A glycine, the one amino acid without a side chain, sits in a helix at the heart of this binding site. Greasy side chains lie to one side of it, and a cluster of lysines, arginines and histidines to the other. The site belongs to a site-specific integrase from Alphaproteobacteria.

Target sequence: MLIDRQGHRKYLTPNERRAFIVAAASTPSEVETFALILAHTGVRISEALAITPMRIDLAAQTLVVECLKKRRRGVFRAIPLSEALLDRLEATHHLREMRADAQQRNIRLWGWSRTTAWSRIKEIMAAAGIQPEVRKPKALRHAFGIHGTIVGVSLTLIARWLGHADITTTAIYTEAFGPEERSFAERMWG

The starting design is a 64-residue minibinder with three helices: HLTLEEARQLLLAQLRAHIPAGMDDPQYVMKLAIIFEEAEEATTTEEIDDLFWEMDQSVEEHRQ

The two are predicted to dock like this:
């Protein structure tokens, strides 16, 4: 568990993450879909607020995310979305209708300020019984990364979903000549 | 006395150096990745100092 200098956890426990998702179900549908996007994909709040219908590929069942940091603009990553979440996104936001209209396909799904978005996420955290010292904007994102390691998702894939290009690139390429690289390459030979 | 950017770069370099070969401890690597991300976004030298402390604690815990 990662603890800051004041003794506070920097991310949700697995139980807290589950409680957050349960608490999100009692919010208005557009608040629920926003919360589920954060919990299931680990994206930053600012990245989630930039999502438009064109960033959700219904056929591939993926969310396409652009890095919004200045020196990483134009870098994209794709993160799988569950069928259940896609169904809720469609029911709440009418993605197919918006994508079909040239004037709507690039309108953000959530027209909130970052402050409003964070406030709504904090309310869900409070309803889930998460302690105030853990209620940080990136607590869900960090919990996503840690949860991935607990459930056995490869670190390379988790880092790609989180957009950790610097540390992932260094770790992967430095160790890419090891057994893990050969194991992945073998998948291309069969 | 290091500037903010100098302190950040020193921390990032040390975090990279602590990544274990073979990725044998994914949770440890993910903890280092969290500290790395926060170091990239830190706006004060005090934040960087606190992240150095977090890195040192994580390294010590991993050795045990």
């Amino acid at each position: 568990m990662l603890i800051d200098r004041q003794g506070h956890r920097k991310y949700l426990t697995p139980n807290e993450r589950r409680a957050f998702i349960v608490a999100a179900a009692s919010t208005p549908s557009e608040v629920e879909t926003f919360a589920l996007i954060l919990a299931h994909t680990g994206v930053r709040i600012s990245e989630a607020l930039a999502i438009t219908p064109m960033r959700i590929d219904l056929a591939a069942q993926t969310l396409v995310v652009e890095c919004l940091k200045k020196r990483r603009r134009g870098v994209f990553r794709a993160i799988p979305l569950s069928e259940a979440l896609l169904d809720r996104l469609e029911a709440t936001h009418h993605l197919r209708e918006m994508r079909a209209d040239a004037q709507q396909r690039n309108i953000r799904l959530w027209g909130w300020s970052r402050t409003t978005a964070w406030s709504r996420i904090k309310e869900i955290m409070a309803a889930a019984g998460i302690q105030p010292e853990v209620r940080k904007p990136k607590a869900l994102r960090h919990a996503f990364g840690i949860h991935g390691t607990i459930v056995g998702v490869s670190l390379t894939l988790i880092a790609r979903w989180l957009g950790h290009a610097d540390i992932t690139t260094t770790a992967i390429y430095t160790e890419a000549f090891g057994p893990e690289e050969r194991s992945f390459a073998e998948r291309m030979w069969g | 006395h290091l500037t903010l950017e100098e302190a950040r770069q020193l921390l990032l370099a040390q975090l990279r150096a602590h990544i274990p070969a073979g990725m044998d401890d994914p949770q440890y690597v993910m903890k280092l990745a969290i500290i790395f991300e926060e170091a990239e976004e830190a706006t004060t030298t005090e934040e960087i100092d606190d992240l150095f402390w977090e890195m040192d604690q994580s390294v010590e815990e991993h050795r045990q």

All structures and binding effects here come from computation, and none is measured. Each round edits the best design so far, which we call the template.

## Round 1: Val29Ser

With Val29Ser, predicted affinity falls. Val29 lies on the binder's second helix, which forms most of the interface, and rests against the target's Leu155. Serine still reaches that leucine, but its small polar side chain is probably a poorer partner for a hydrocarbon surface. The valine stays.

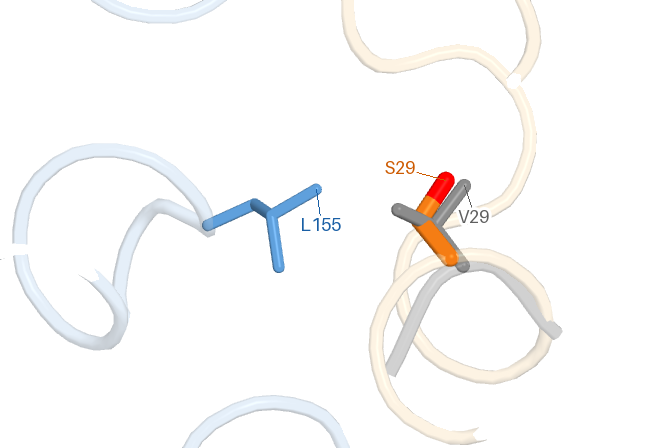
Val29Ser beside target Leu155, with the old side chain in gray, the new one in orange and the target in blue. In every panel, a dashed line is a polar contact in that particular model; only those that persist from model to model count as bonds in the text.

## Round 2: Glu38Gln

Glu38Gln makes the modelled interaction weaker. Further along the same helix, Glu38 forms a salt bridge with target Lys10 and a hydrogen bond with target His142. Glutamine has nearly the same shape but no charge, and keeps only a hydrogen bond to Lys10. The charge appears to matter, and the template keeps it.

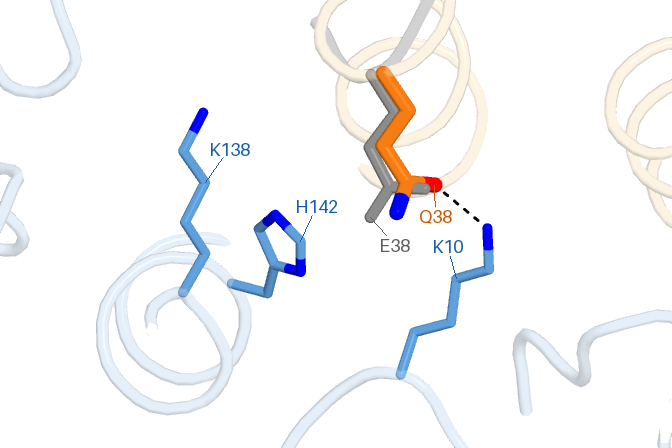
Glu38Gln with target Lys10, Lys138 and His142.

## Round 3: Gln27Val and Ser58Thr

Gln27Val and Ser58Thr together raise predicted affinity. Before and after, position 27 on the second helix only grazes target Ile146, Thr149 and Ile150, while position 58 on the third brushes target Leu2. The contacts don't explain the gain or say which edit supplies it. Both enter the template.

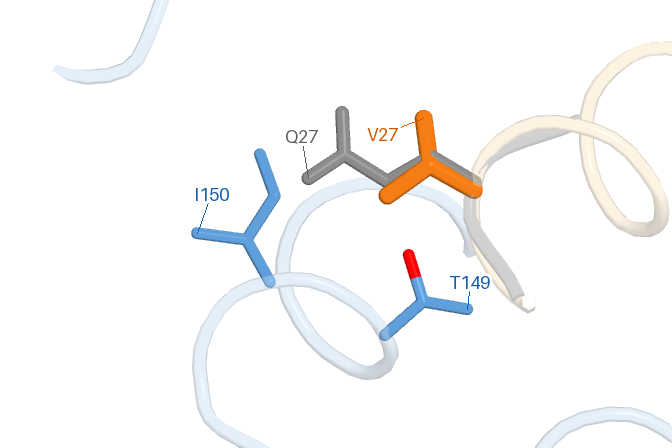
Gln27Val near target Thr149 and Ile150.

## Round 4: Ile35Lys

Predicted affinity is far lower with Ile35Lys. On the second helix, Ile35 leans on target Leu2. Lysine gives up that contact and brings a positive charge close to target Lys10, so lost packing and repulsion are both likely costs. A new salt bridge elsewhere, from binder Glu40 to target Arg71, is not enough, and the edit is dropped.

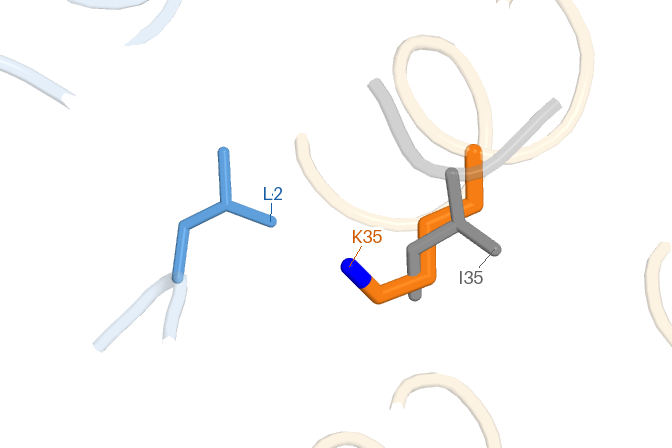
Ile35Lys beside target Leu2.

## Round 5: Pro26Tyr and Ile34Tyr

The design carrying Pro26Tyr and Ile34Tyr is predicted to bind much more weakly. In the template, Pro26 meets target Thr149 near the start of the second helix, and Ile34 nestles among target Leu2, Tyr11, His142 and Ile146. The edited binder has no reliable placement, so there are no new contacts to read. Either tyrosine may be a poor fit, and neither is kept.

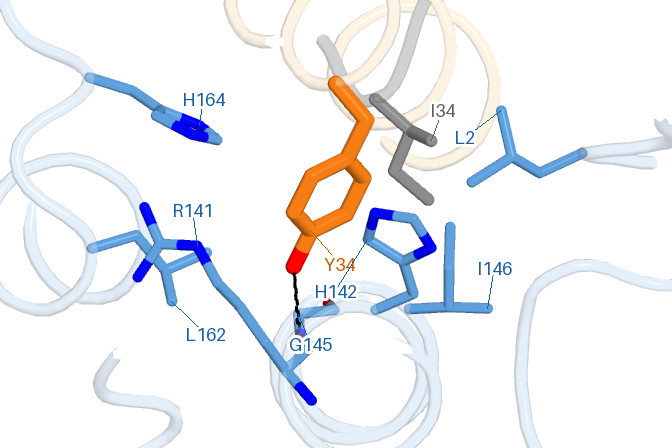
Ile34Tyr among target Leu2, Arg141, His142, Gly145, Ile146, Leu162 and His164.

## Round 6: Val27Ala and Ile34Ala

Val27Ala with Ile34Ala sends predicted affinity sharply down. Again the binder cannot be positioned with confidence. Val27 hardly meets the target, so the well-packed Ile34 is the likelier loss. Alongside round 5, this suggests a pocket suited to a mid-sized side chain, though position 34 never changes alone. The template stands.

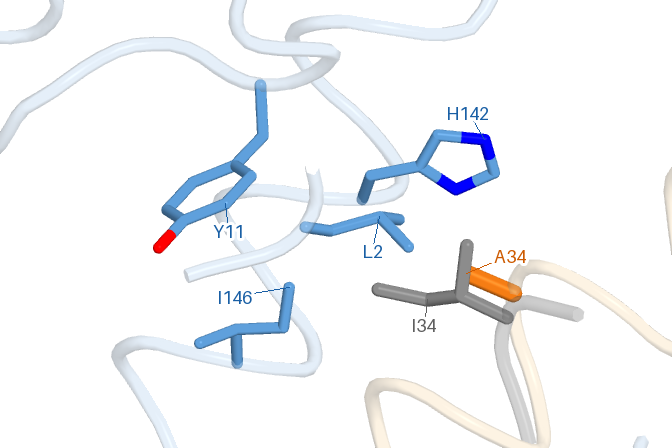
Ile34Ala with target Leu2, Tyr11, His142 and Ile146.

## Round 7: Lys31Asn, Phe36Ala and Glu38Pro

Lys31Asn, Phe36Ala and Glu38Pro are computed to be strongly unfavorable as a set. The original residues touch target Met1, Asp166 and the Lys10–His142 pair, respectively, and the new design finds no convincing bound arrangement. Proline removes the charge at 38 and tends to disrupt a helix, making it a natural suspect, but the other edits may contribute. All three are discarded.

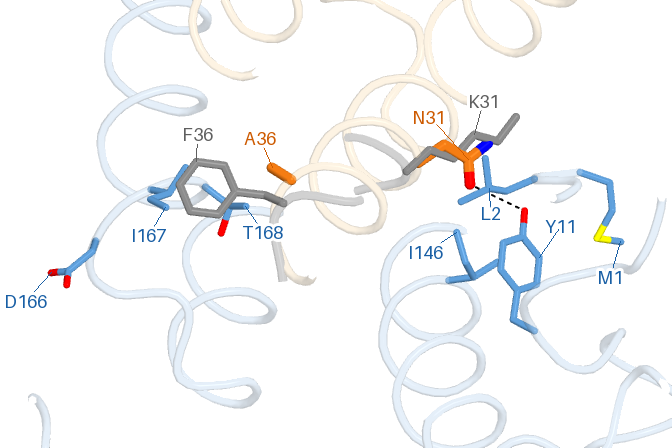
Lys31Asn and Phe36Ala with target Met1, Leu2, Tyr11, Ile146, Asp166, Ile167 and Thr168.

## Round 8: Leu12Lys and Ala33Met

With Leu12Lys and Ala33Met, the modelled interaction gets stronger. Position 12, on the first helix, makes no lasting target contact with either side chain at this stage. On the second helix, Ala33 touches target Ile167, whereas the longer methionine reaches target Ala159, plausibly filling spare nonpolar space.

Other contacts shift too: binder Pro26 picks up target Leu155, and binder Arg16 loses a salt bridge to target Asp166. The credit cannot be divided, and both edits carry forward.

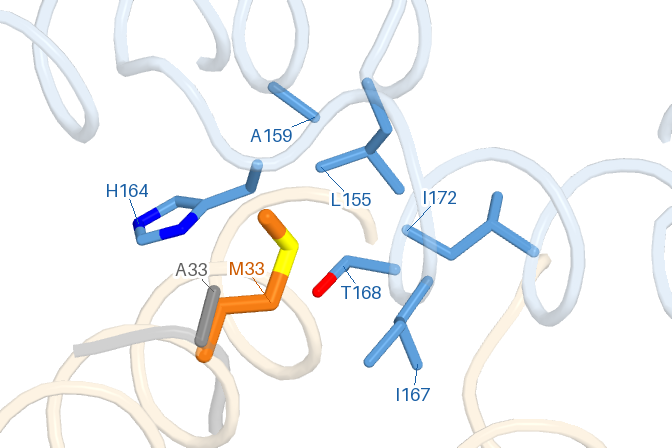
Ala33Met among target Leu155, Ala159, His164, Ile167, Thr168 and Ile172.

## Round 9: Arg16Ile and Met30Gln

Predicted affinity falls steeply after Arg16Ile and Met30Gln. Position 16, on the first helix, only skims the target either way. Met30, on the second, lies across target Gly145, Ile146 and Thr149, where the glycine leaves room for it. Glutamine keeps the first two contacts but loses Thr149, as does binder Pro26. A polar amide in this largely nonpolar hollow is the probable cost, although the edits are not separated. Neither is retained.

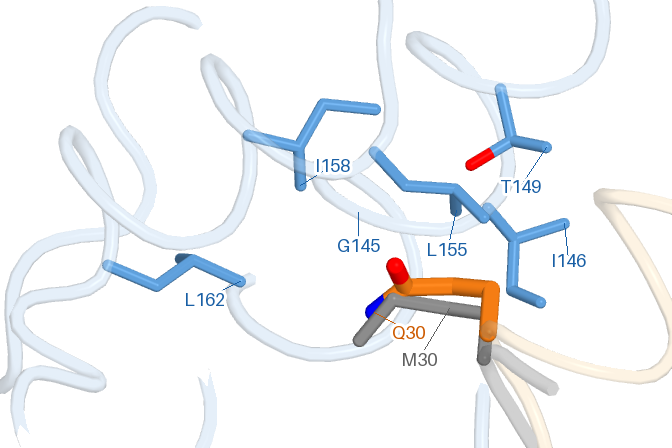
Met30Gln with target Gly145, Ile146, Thr149, Leu155, Ile158 and Leu162.

## Round 10: Ile19Met and Val29Tyr

Ile19Met plus Val29Tyr gives lower predicted affinity. Methionine adds a contact from the first helix to target Ile167, and tyrosine sits against target Leu155 just as valine does. With contacts gained rather than lost, they offer no clear reason for the decline. The template is unchanged.

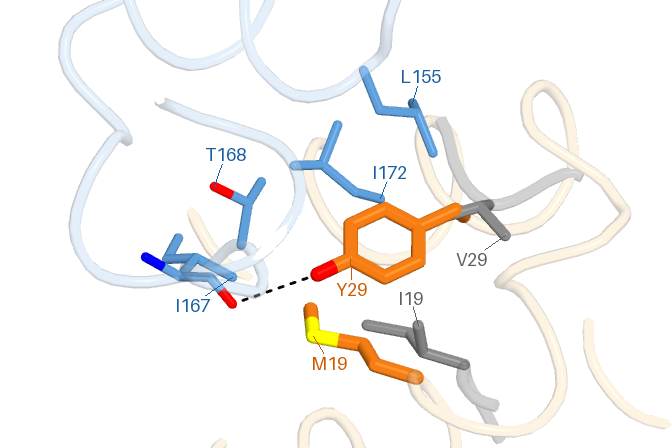
Val29Tyr and Ile19Met with target Leu155, Ile167, Thr168 and Ile172.

## Round 11: Pro26Ser and Met30His

Pro26Ser and Met30His leave the modelled interaction much weaker. The template's proline and methionine jointly cover target Gly145, Ile146, Thr149 and Leu155, and without them the binder's placement becomes uncertain. Both replacements are more polar, which fits the idea from round 9 that this patch prefers nonpolar partners. The pair is set aside.

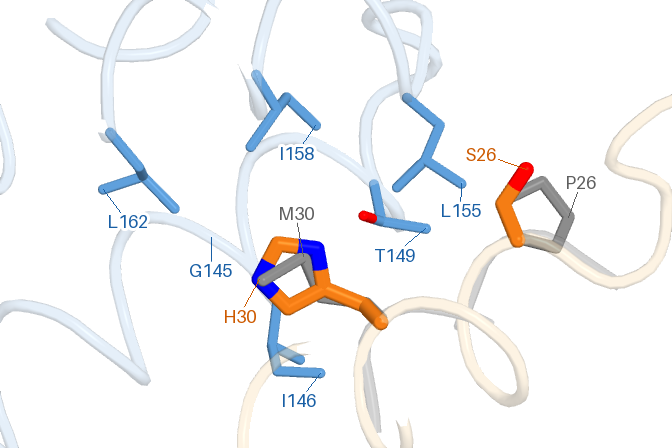
Met30His and Pro26Ser with target Gly145, Ile146, Thr149, Leu155, Ile158 and Leu162.

## Round 12: Pro26Tyr and Glu37His

Combining Pro26Tyr with Glu37His is computed to be highly unfavorable. Glu37, on the second helix, forms salt bridges with target Arg44, Lys138 and Arg141 and a hydrogen bond with target His164. No dependable complex emerges after the edits. Histidine cannot supply the negative charge this cluster seems to call for, but Pro26Tyr also appears in round 5's steep drop and could be responsible. Both original residues stay.

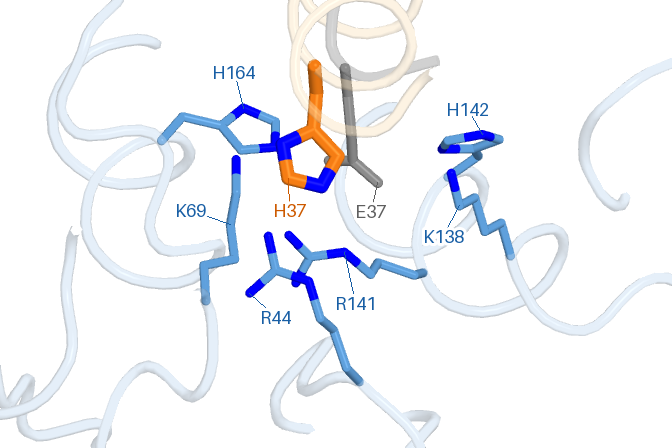
Glu37His among target Arg44, Lys69, Lys138, Arg141, His142 and His164.

## Round 13: Pro20Ala, Glu41Gln and Glu61Gln

The binder with Pro20Ala, Glu41Gln and Glu61Gln is predicted to bind more weakly. Positions 20 and 61, on the first and third helices, make glancing contact at most. Glu41, on the second, trades salt bridges with target Arg44 and Lys138 for a hydrogen bond to Lys138. That echoes round 2 and is the likeliest cause, though it is not isolated. None of these edits is adopted.

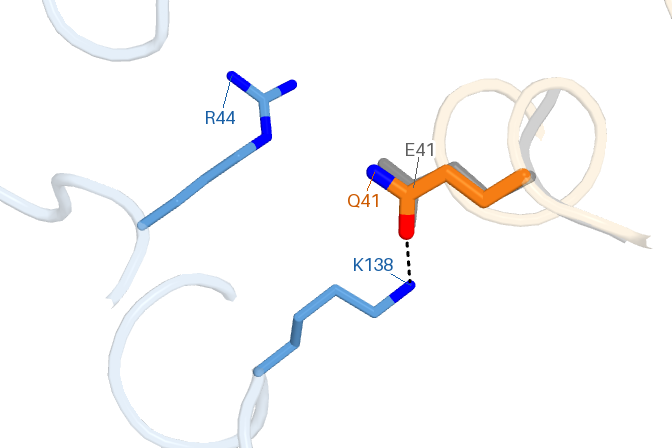
Glu41Gln beside target Arg44 and Lys138.

## Round 14: Met23Tyr, Lys31Phe and Asp56Glu

Predicted affinity rises with Met23Tyr, Lys31Phe and Asp56Glu. On the second helix, Lys31 touches only target Met1, while phenylalanine spreads over Met1, Leu2, Tyr11 and Ile146. An aromatic ring suits that greasy corner and may account for the gain, but it is not tested alone.

Position 23, in the loop before that helix, keeps its contact with target Leu155, and position 56 on the third helix has no steady partner. All three edits join the template.

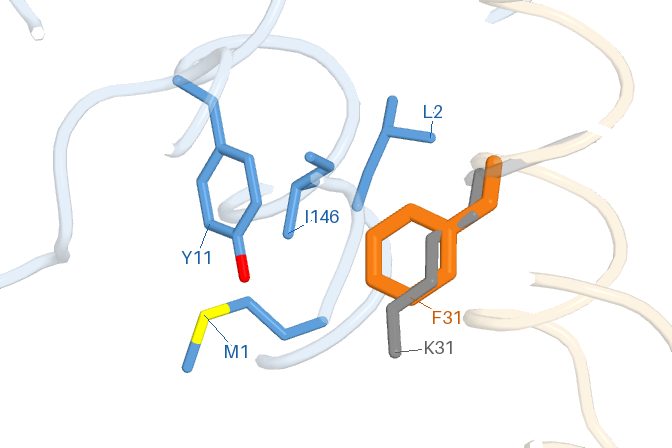
Lys31Phe with target Met1, Leu2, Tyr11 and Ile146.

## Round 15: Phe36His

Phe36His is predicted to bind more tightly. Both rings rest on target Ile167 from the second helix, so the direct contact doesn't explain the gain. The smaller, more polar histidine may be more comfortable near target Asp166. Elsewhere, binder Ile19 gains target Thr170, and binder Tyr23 moves from target Leu155 to Pro179. The edit is kept.

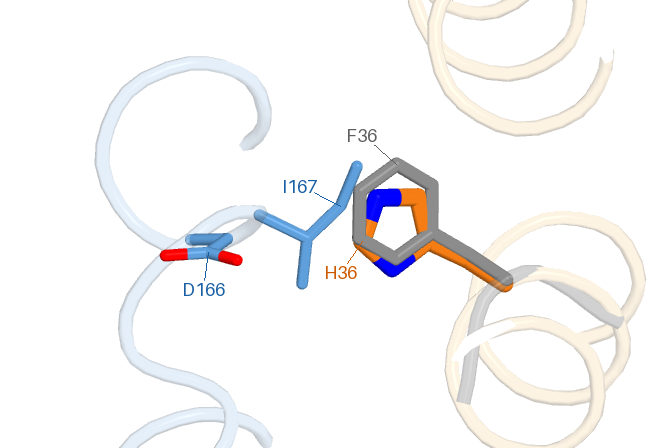
Phe36His beside target Asp166 and Ile167.

## What this target wants

The best design overall is the one from round 15, with a confidently modelled interface and far higher predicted affinity than the start. It carries Leu12Lys, Met23Tyr, Gln27Val, Lys31Phe, Ala33Met, Phe36His, Asp56Glu and Ser58Thr.

Final sequence: HLTLEEARQLLKAQLRAHIPAGYDDPVYVMFLMIIHEEAEEATTTEEIDDLFWEMEQTVEEHRQ

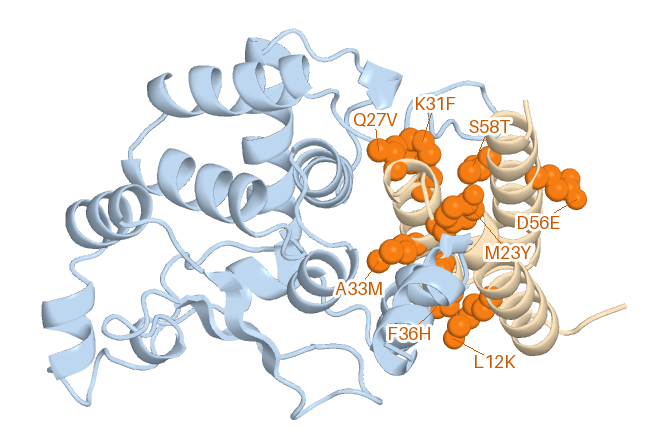
The final complex, with the target in pale blue, the binder in pale orange and the side chains that differ from the start as orange spheres.

The predictions favor a second helix with a nonpolar stretch followed by an acidic one. Binder Pro26, Val29, Met30 and Met33 cover the patch around target Gly145, Leu155 and Ala159, while Phe31, Ile34 and Ile35 gather around target Leu2. At position 36, histidine is preferred to phenylalanine.

Binder Glu37, Glu38 and Glu41 then meet target Lys10, Arg44, Lys138 and Arg141. The flanking helices add salt bridges in the final model, from binder Lys12 to target Asp166, Asp50 to target Arg5, and Glu54 to target Lys10.

Single edits argue most directly against serine at 29, lysine at 35 and loss of the charge at 38. Combined edits also caution against replacing Pro26, resizing Ile34, making position 30 polar or neutralizing Glu37 or Glu41.